# Side-chain choices in a minibinder against a recombinase

The target was a protein from Eubacteriales containing a resolvase/invertase-type recombinase catalytic domain. Its binding site combined a leucine-rich helical surface, a cluster of charged side chains and neighbouring loops.

Target sequence: MDKKNMKVAVYFRTATVPIEQKVWLYASSKSSEQAEWRDLSVEAMKHTAQQNGLVVAGVSTDSSRQLPPMERPGVQEMLAAVHEGRVGAVMMPSLRHLSRELGAILPVLAEFLKQKVHVRAKDASALSLPLFPKPPSKGKGGGAR

Starting sequence of the 94-residue minibinder: HLSNQYLFRVISQLVSQEYNYVLELAAMGDKVDLEELEEVYNDVKKIFRKLRRVLRKLERAGEATDENRRKFRESRDRLREAERVYRETRRENN

This is the structural model for those sequences.
């Protein structure tokens, strides 16, 4: 009886974050020379995640965009987290971090859709895919649309 | 394995994203990177052409919805706005 109640209490403390609020952060750079700017984007996404009540479950990066996204180590690490059910969302600064080519983006998005994982963006230009409505804003100003 | 309805949603959102990026680049005024602005504007055009092709597939299959047509019109209006913004910004920075 006491052990069962203690396990339930520990479970609620460690599982208080719903899976849909667990997020993976991904960013890339065109080359290793731009890794500092990429890493600043990761820090900015950590702040965005915190402000939106998301818990960062992991981070991966790539220092080159030359490989197709599905062949990049950072994308593969992200997809592993998705397939293992460790996150309900992924965040990127924009989809350009995967590719400028739709044909290269779609295979990655297909894996997210298959696992019902949302795509969230650091800024509004990338917060889209697959889109789910943000929770309604209660603020009087309503400035965030 | 992606359905044409899912492709339509993805592509319409990409039009919106690239359109918003055109607006952001143009808002830099005399600090605008004209090469990047042109590249992104061309991306809006290319992505919009893909959206039109997917809508045609949906229509031929009898699967196009009023929402699909509404989003298509919004995307077309955004492409037109992106073109106006690009031309004005390029003119002002010659």
């Amino acid at each position: 009886m006491d052990k069962k109640n203690m396990k339930v209490a520990v479970y609620f403390r460690t599982a208080t974050v719903p899976i849909e609020q667990k997020v993976w952060l991904y960013a890339s750079s065109k080359s290793s020379e731009q890794a500092e700017w990429r890493d600043l984007s990761v820090e900015a996404m950590k702040h965005t995640a915190q402000q939106n009540g998301l818990v960062v479950a992991g981070v991966s990066t790539d220092s080159s965009r030359q490989l197709p996204p599905m062949e990049r180590p950072g994308v593969q690490e992200m997809l592993a987290a998705v397939h293992e059910g460790r996150v309900g969302a992924v965040m990127m600064p924009s989809l350009r971090h995967l590719s400028r080519e739709l044909g290269a983006i779609l295979p990655v998005l297909a894996e997210f859709l298959k696992q019902k994982v949302h795509v969230r963006a650091k800024d509004a230009s990338a917060l889209s895919l697959p889109l789910f409505p943000k929770p309604p804003s209660k603020g009087k100003g309503g400035g965030a649309r | 394995h992606l359905s044409n309805q899912y492709l339509f949603r993805v592509i319409s959102q990409l039009v919106s994203q690239e359109y918003n990026y055109v607006l952001e680049l143009a808002a830099m005024g005399d600090k605008v990177d004209l090469e990047e602005l042109e590249e992104v504007y061309n991306d809006v055009k290319k992505i919009f052409r893909k959206l039109r092709r997917v809508l045609r597939k949906l229509e031929r299959a009898g699967e196009a919805t009023d929402e699909n047509r509404r989003k298509f019109r919004e995307s077309r209006d955004r492409l037109r706005e992106a073109e106006r913004v690009y031309r004005e910004t390029r003119r002002e920075n010659n």

At the outset, the binder's N-terminal loop and first helix lay against target L95, L102, L106, L109 and L113, while its second helix faced target R96, R100 and E101. All structures and binding outcomes were computed rather than measured. Each candidate was made from the current lead, the best design up to that point, and compared with it.

## The N-terminal loop and the charged margins

The first candidate carried L2→F, in the binder's N-terminal loop, where leucine had touched target L106 and A110. Predicted binding by this variant surpassed that of the starting design, and it became the current lead. Phenylalanine kept both contacts and added target L109 and L113 as the pose shifted. The larger ring probably covered this hydrophobic patch more fully.

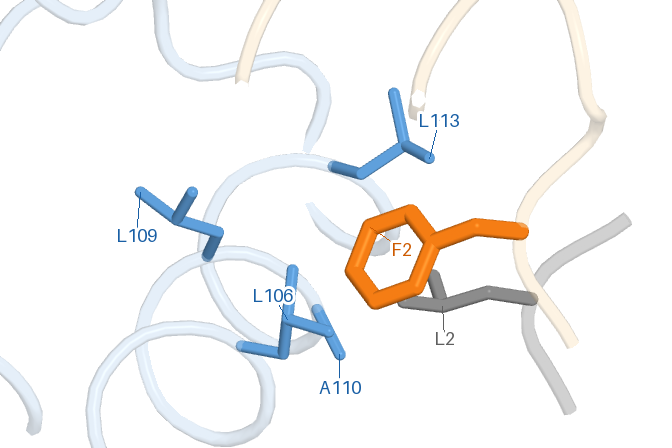
L2→F beside target L106, L109, A110 and L113, with the old side chain in gray, the new one in orange and target residues in blue. These views use one predicted model apiece and draw its polar contacts as dashes; the text follows the consensus of the predictions, so the two can differ.

The mutation V40→E replaced a second-helix valine that only grazed target R96. Predicted affinity fell, and valine was retained. The glutamate formed a salt bridge with R96, but the binder moved and its E36 lost a bridge to target K30. The new ion pair apparently did not repay the disturbance.

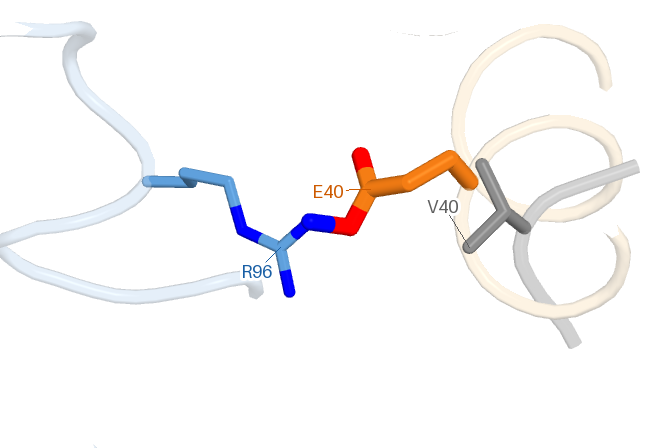
V40→E beside target R96.

The next candidate combined F2→M, on the hydrophobic patch, with D43→S, at a second-helix aspartate paired with target R96 and R100. The change was predicted to hurt binding and was dropped. Methionine missed target L113, serine made neither salt bridge, and binder E18 also lost its bridge to target R96. Reduced hydrophobic coverage, lost charge pairing or both could have been responsible.

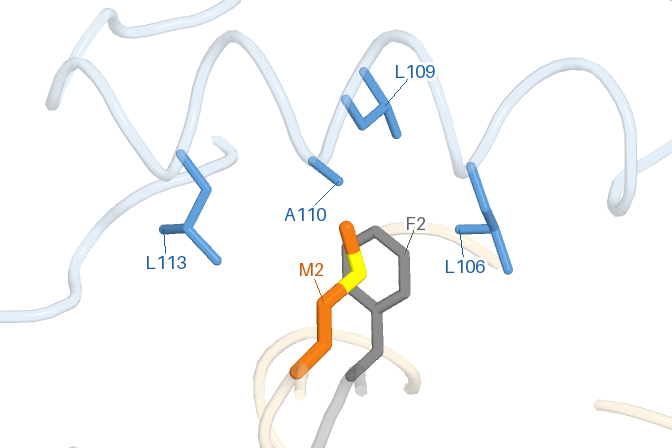
F2→M beside target L106, L109, A110 and L113.

In the first helix, E24→Q neutralized a glutamate paired with target R145. Against the current lead, this was predicted to leave a poorer binder, so E24 stayed. The pose shifted and glutamine found no lasting partner, suggesting that the charge had been useful.

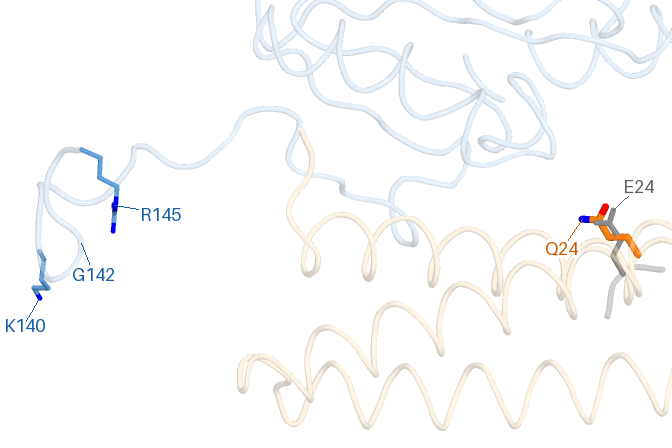
E24→Q with target K140, G142 and R145.

## The central hydrophobic surface and its rim

The mutations H1→F and L14→M came together. The terminal histidine had no persistent target contact, while L14 in the first helix rested on target L95. Predicted binding far surpassed that of the current lead, and both mutations were carried forward alongside F2. M14 lay against target I105, and binder M28 gained contact with target W37, but F1 had no stable partner. A flexible methionine might have fitted well here, although the contacts did not establish which mutation mattered.

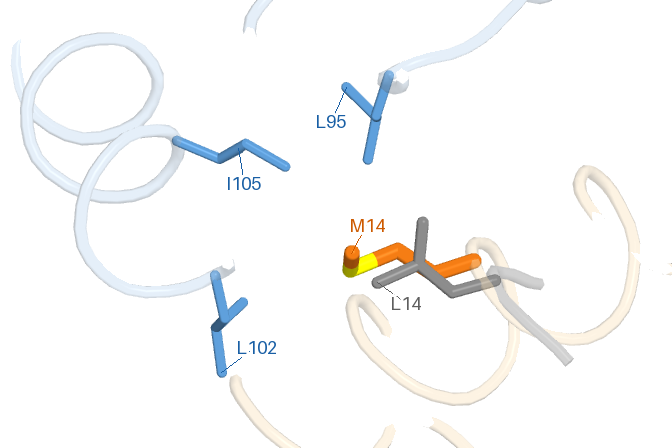
L14→M among target L95, L102 and I105.

Next, M14→L restored leucine at the position touching target I105, while I47→F enlarged a second-helix residue with no regular target contact. Computed affinity held about steady, and the current lead was kept. Leucine touched target L95 and I105, whereas F47 only brushed target R100 and L102. Either hydrophobic residue seemed acceptable at position 14, unless F47 was masking a loss.

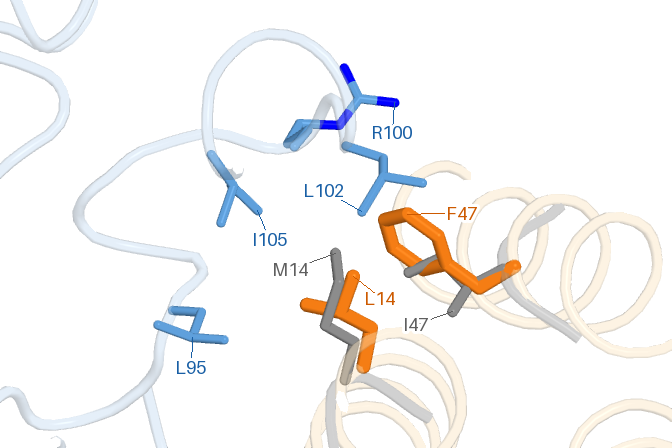
M14→L and I47→F with target L95, R100, L102 and I105.

Another first-helix candidate paired S16→A with Q17→E. Serine had no consistent partner, while glutamine lay against target S94 and hydrogen-bonded to the backbone of target L95. The change was predicted to be roughly neutral for binding and was not adopted. Alanine remained uninvolved, and glutamate reproduced both glutamine contacts, probably because it has a similar shape and can also accept a hydrogen bond.

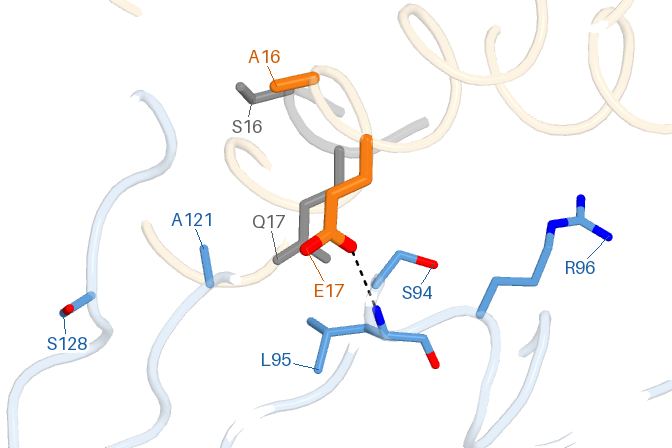
Q17→E and S16→A near target S94, L95, R96, A121 and S128.

## The basic cluster and the surfaces around it

The mutation E39→R reversed the charge of a second-helix residue that formed salt bridges with target K30, R96 and R100. It was predicted to give a poorer binder than the current lead and was set aside. In the shifted pose, the arginine sat close to target R100, so repulsion had probably replaced attraction.

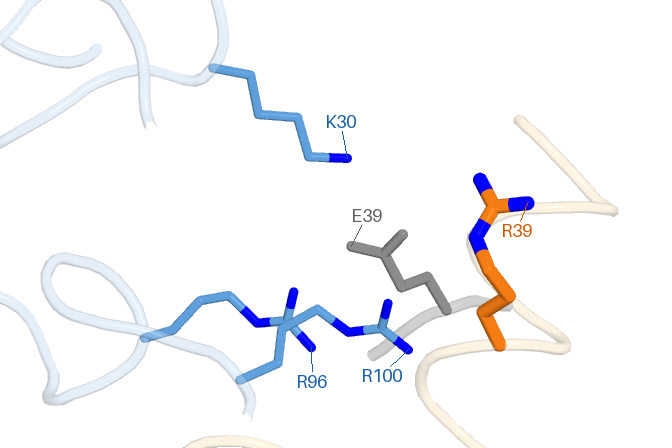
E39→R facing target K30, R96 and R100.

The pair Q13→Y and E24→W put aromatic rings on the first helix. Q13 had hydrogen-bonded to the backbone of target L129 and touched L131, while E24 in this lead only skimmed target K122. Predicted binding trailed far behind that of the current lead, which stood. Tyrosine contacted target L95, L127 and L129, and tryptophan reached target W37. The added packing may not have compensated for the lost hydrogen bond, though neither mutation was tested alone.

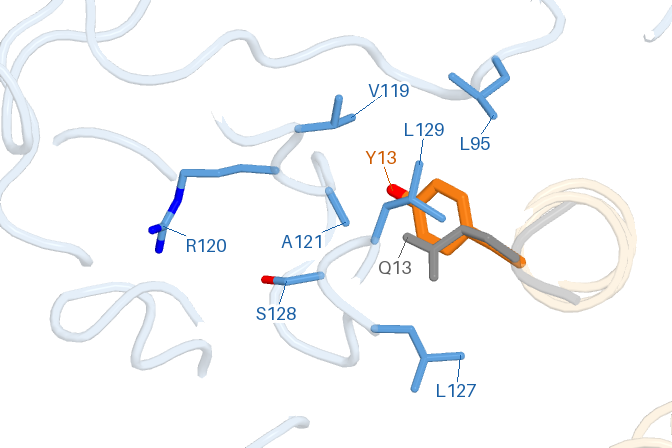
Q13→Y with target L95, L127, L129 and their neighbours.

With F2→V and D43→S, the binder gave up the ring spanning target L106, L109, A110 and L113 and the aspartate bridging target R96 and R100. Its predicted affinity fell, and neither mutation was kept. Valine made only glancing contact with target L113, as did serine with R100, while binder E18 and E39 lost their bridges to target R96. Both regions of the interface had probably been weakened.

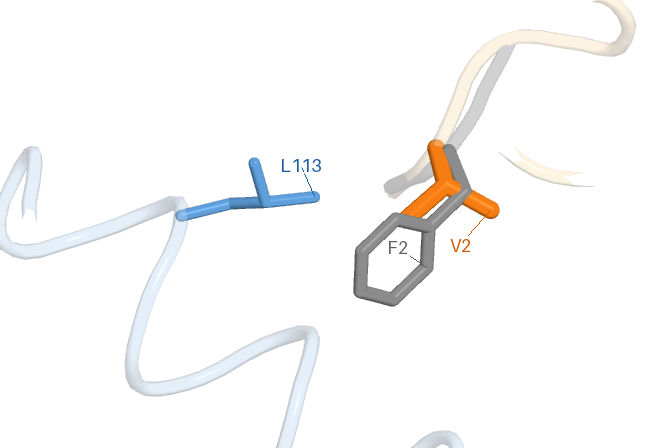
F2→V near target L113, with the old binder superimposed on the new pose.

The mutations E18→Y and D43→Q removed an acid from each of the first two helices. Both had paired with target R96, and D43 with R100 as well. The change was predicted to hurt binding severely and was rejected. The complex could not be modelled reliably, so no new contacts could be assigned. Depriving target R96 of two partners at once was a plausible cause.

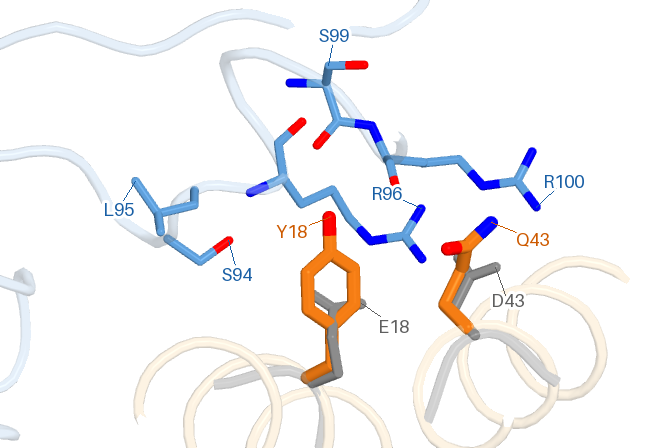
E18→Y and D43→Q near target R96 and R100, with the variant superimposed on the earlier design's pose.

## The target's exposed backbone and adjoining side chains

The next candidate carried R9→I and Q17→M in the first helix. R9 had lightly touched target P130, L131 and F132, and Q17 had bonded to the backbone of target L95. Against the current lead, this was predicted to be a far poorer binder, and it was discarded. Isoleucine rested on target P130, while methionine contacted target S94, L95, A121 and L127 without the hydrogen bond. Covering a backbone polar group without pairing it may have been costly, although R9→I could also have contributed.

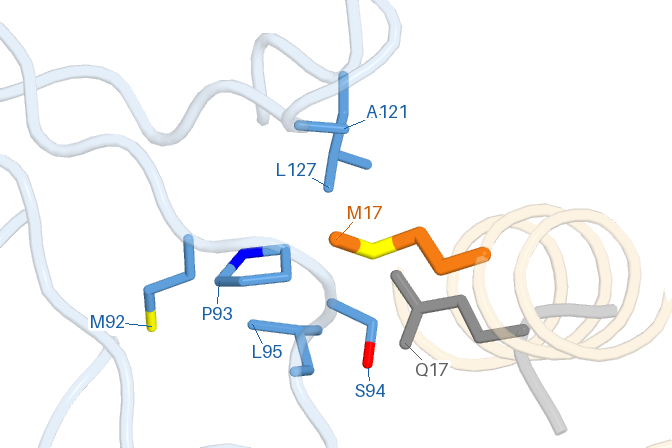
Q17→M among target S94, L95, A121 and L127.

The mutation I47→F was then made alone, at the isoleucine that lacked a regular target partner. Predicted binding resembled that of the current lead, so I47 remained. The ring again only brushed target R100 and L102. It was therefore unlikely to have masked a loss from M14→L earlier. By inference, H1→F may have contributed much of the gain it shared with L14→M, though its contacts offered no explanation.

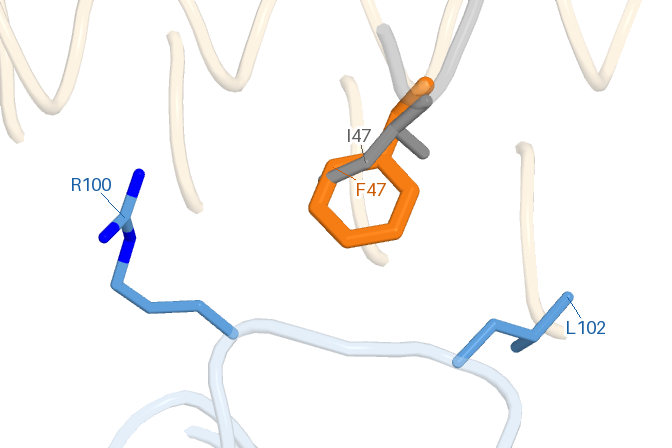
I47→F beside target R100 and L102.

The pair Q13→W and E39→Y altered the glutamine bonded to the backbone of target L129 and the glutamate bridging target K30, R96 and R100. Computed affinity fell sharply, leaving the current lead in place. Tryptophan touched target L95, V119, R120, A121 and L129, and tyrosine lay against target R100. The hydrogen bond and salt bridges were gone, suggesting again that bulk was a poor substitute for polar pairing.

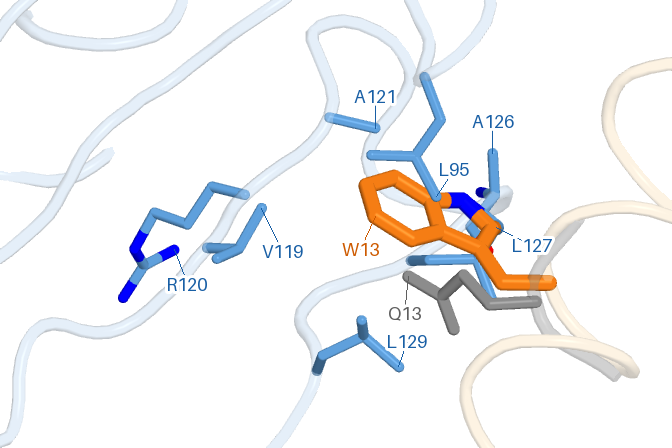
Q13→W among target L95, V119, R120, A121 and L129.

In the first helix, V10→F enlarged a valine resting on target L109, and Q17→F replaced the glutamine at target S94 and L95. The change was predicted to hurt binding greatly and was not retained. F10 contacted target L102 and L131, while F17 spread toward target V119, R120, A121 and L127 but made no backbone bond. The binder shifted, its F2 losing target L106 and A110 and its Y6 losing target L113. Together, the rings probably displaced existing packing.

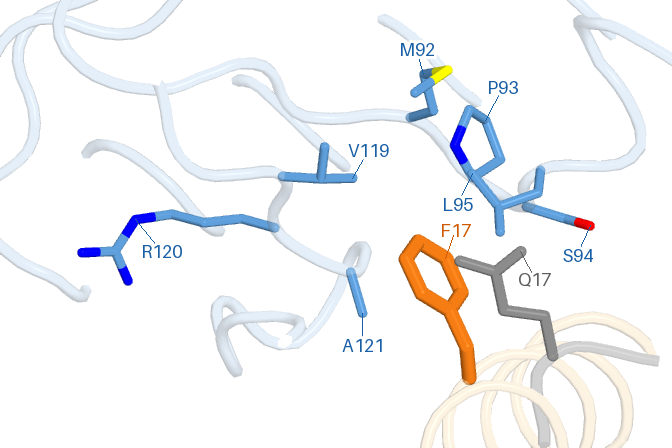
Q17→F near target S94, L95, V119, R120 and A121.

## Around target R96 and R100

The mutations E39→V and D43→T neutralized two second-helix acids that each paired with target R96 and R100. They were predicted to leave a poorer binder than the current lead, and both acids were kept. Valine and threonine still touched target R100, and binder E18 and E36 formed new bridges to it. This rearrangement apparently fell short of the original charge network.

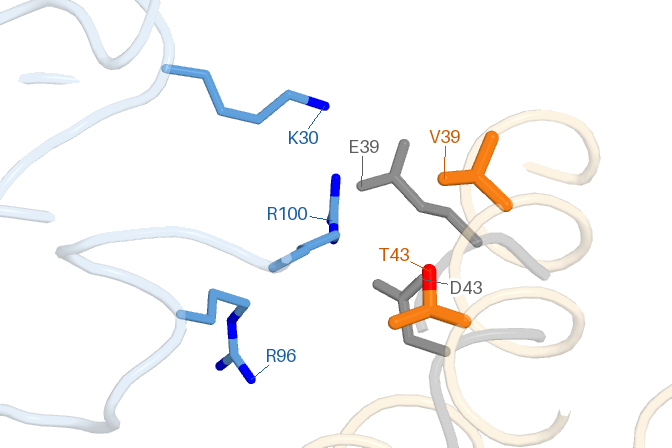
E39→V and D43→T facing target K30, R96 and R100.

Another candidate joined S16→L, at the serine without a consistent partner, to E18→Q, at the glutamate paired with target R96. Its predicted binding trailed that of the current lead by a wide margin, and it was dropped. Leucine reached target A126, while glutamine scarcely met R96. The lost salt bridge was a likely cause, but a penalty from the leucine could not be excluded.

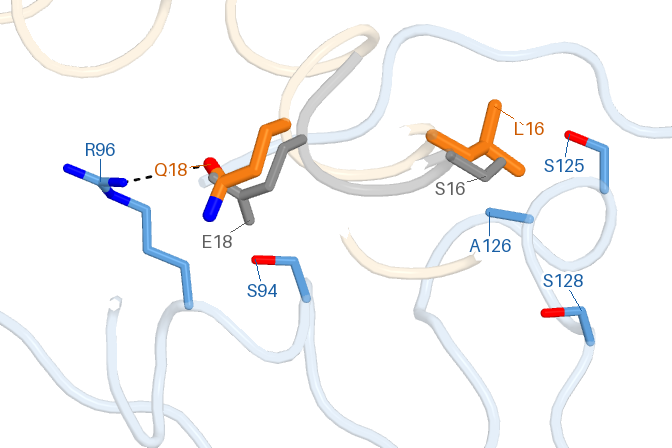
E18→Q and S16→L near target S94, R96 and A126.

Through M14→R and D43→N, the binder gained a charge at the position touching target I105 and lost one facing target R96 and R100. Predicted affinity fell steeply, and neither mutation was adopted. Arginine touched target L95 and I105 and hydrogen-bonded to the backbone of R100. Asparagine made no salt bridges, and binder E39 lost its bridge to target R96 as the pose moved. A positive charge probably suited neither the hydrophobic surface nor the nearby arginines, although its effect could not be separated from that of D43→N.

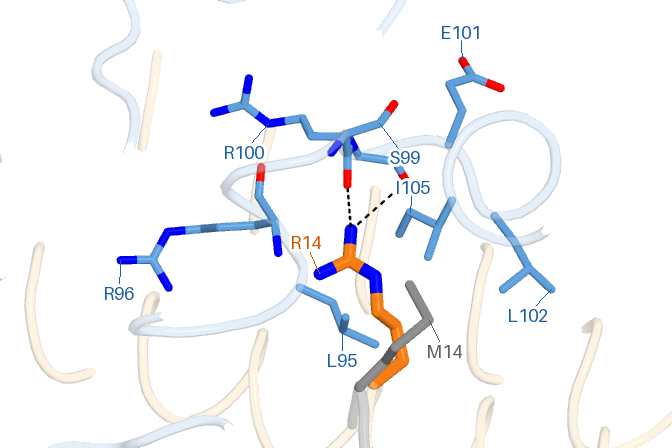
M14→R among target L95, R96, R100 and I105.

## The whole interface

The best design overall carried H1→F, L2→F and L14→M, and was predicted to bind far better than the starting design.

Final sequence: FFSNQYLFRVISQMVSQEYNYVLELAAMGDKVDLEELEEVYNDVKKIFRKLRRVLRKLERAGEATDENRRKFRESRDRLREAERVYRETRRENN

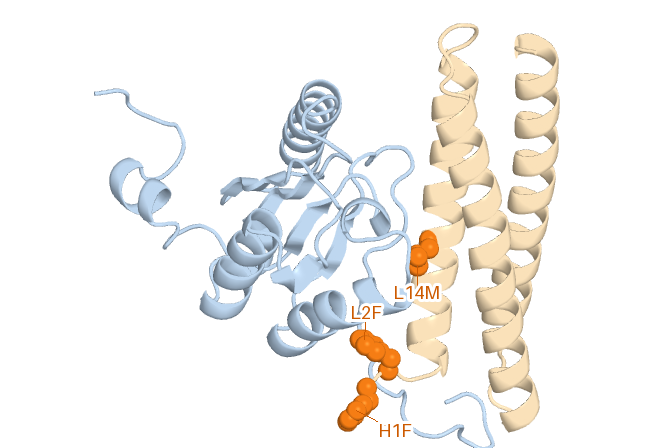
The final complex, with the target in pale blue, the binder in pale orange and side chains that differ from the start as orange spheres.

The predictions favored a binder with phenylalanine at position 2, spanning target L106, L109, A110 and L113. Binder Y6, L7, V10 and I11 continued that hydrophobic face, with either methionine or leucine at position 14. F1 belonged to the best design, but its structural role remained unexplained.

They also favored modestly sized polar residues that could bond to the target backbone: glutamine at binder position 13, and glutamine or glutamate at 17. Acids at binder positions 18, 39 and 43 complemented the basic cluster of target K30, R96 and R100, and glutamate was preferred to glutamine at 24.

The predictions argued against shrinking binder position 2, placing bulky hydrophobic residues at 10, 13 or 17, putting arginine at 14, removing the established acids, or adding another at 40. Many of these preferences rested on paired mutations, so they were less certain for individual positions. Overall, extra packing was favored where it preserved the backbone hydrogen bonds and the charge network.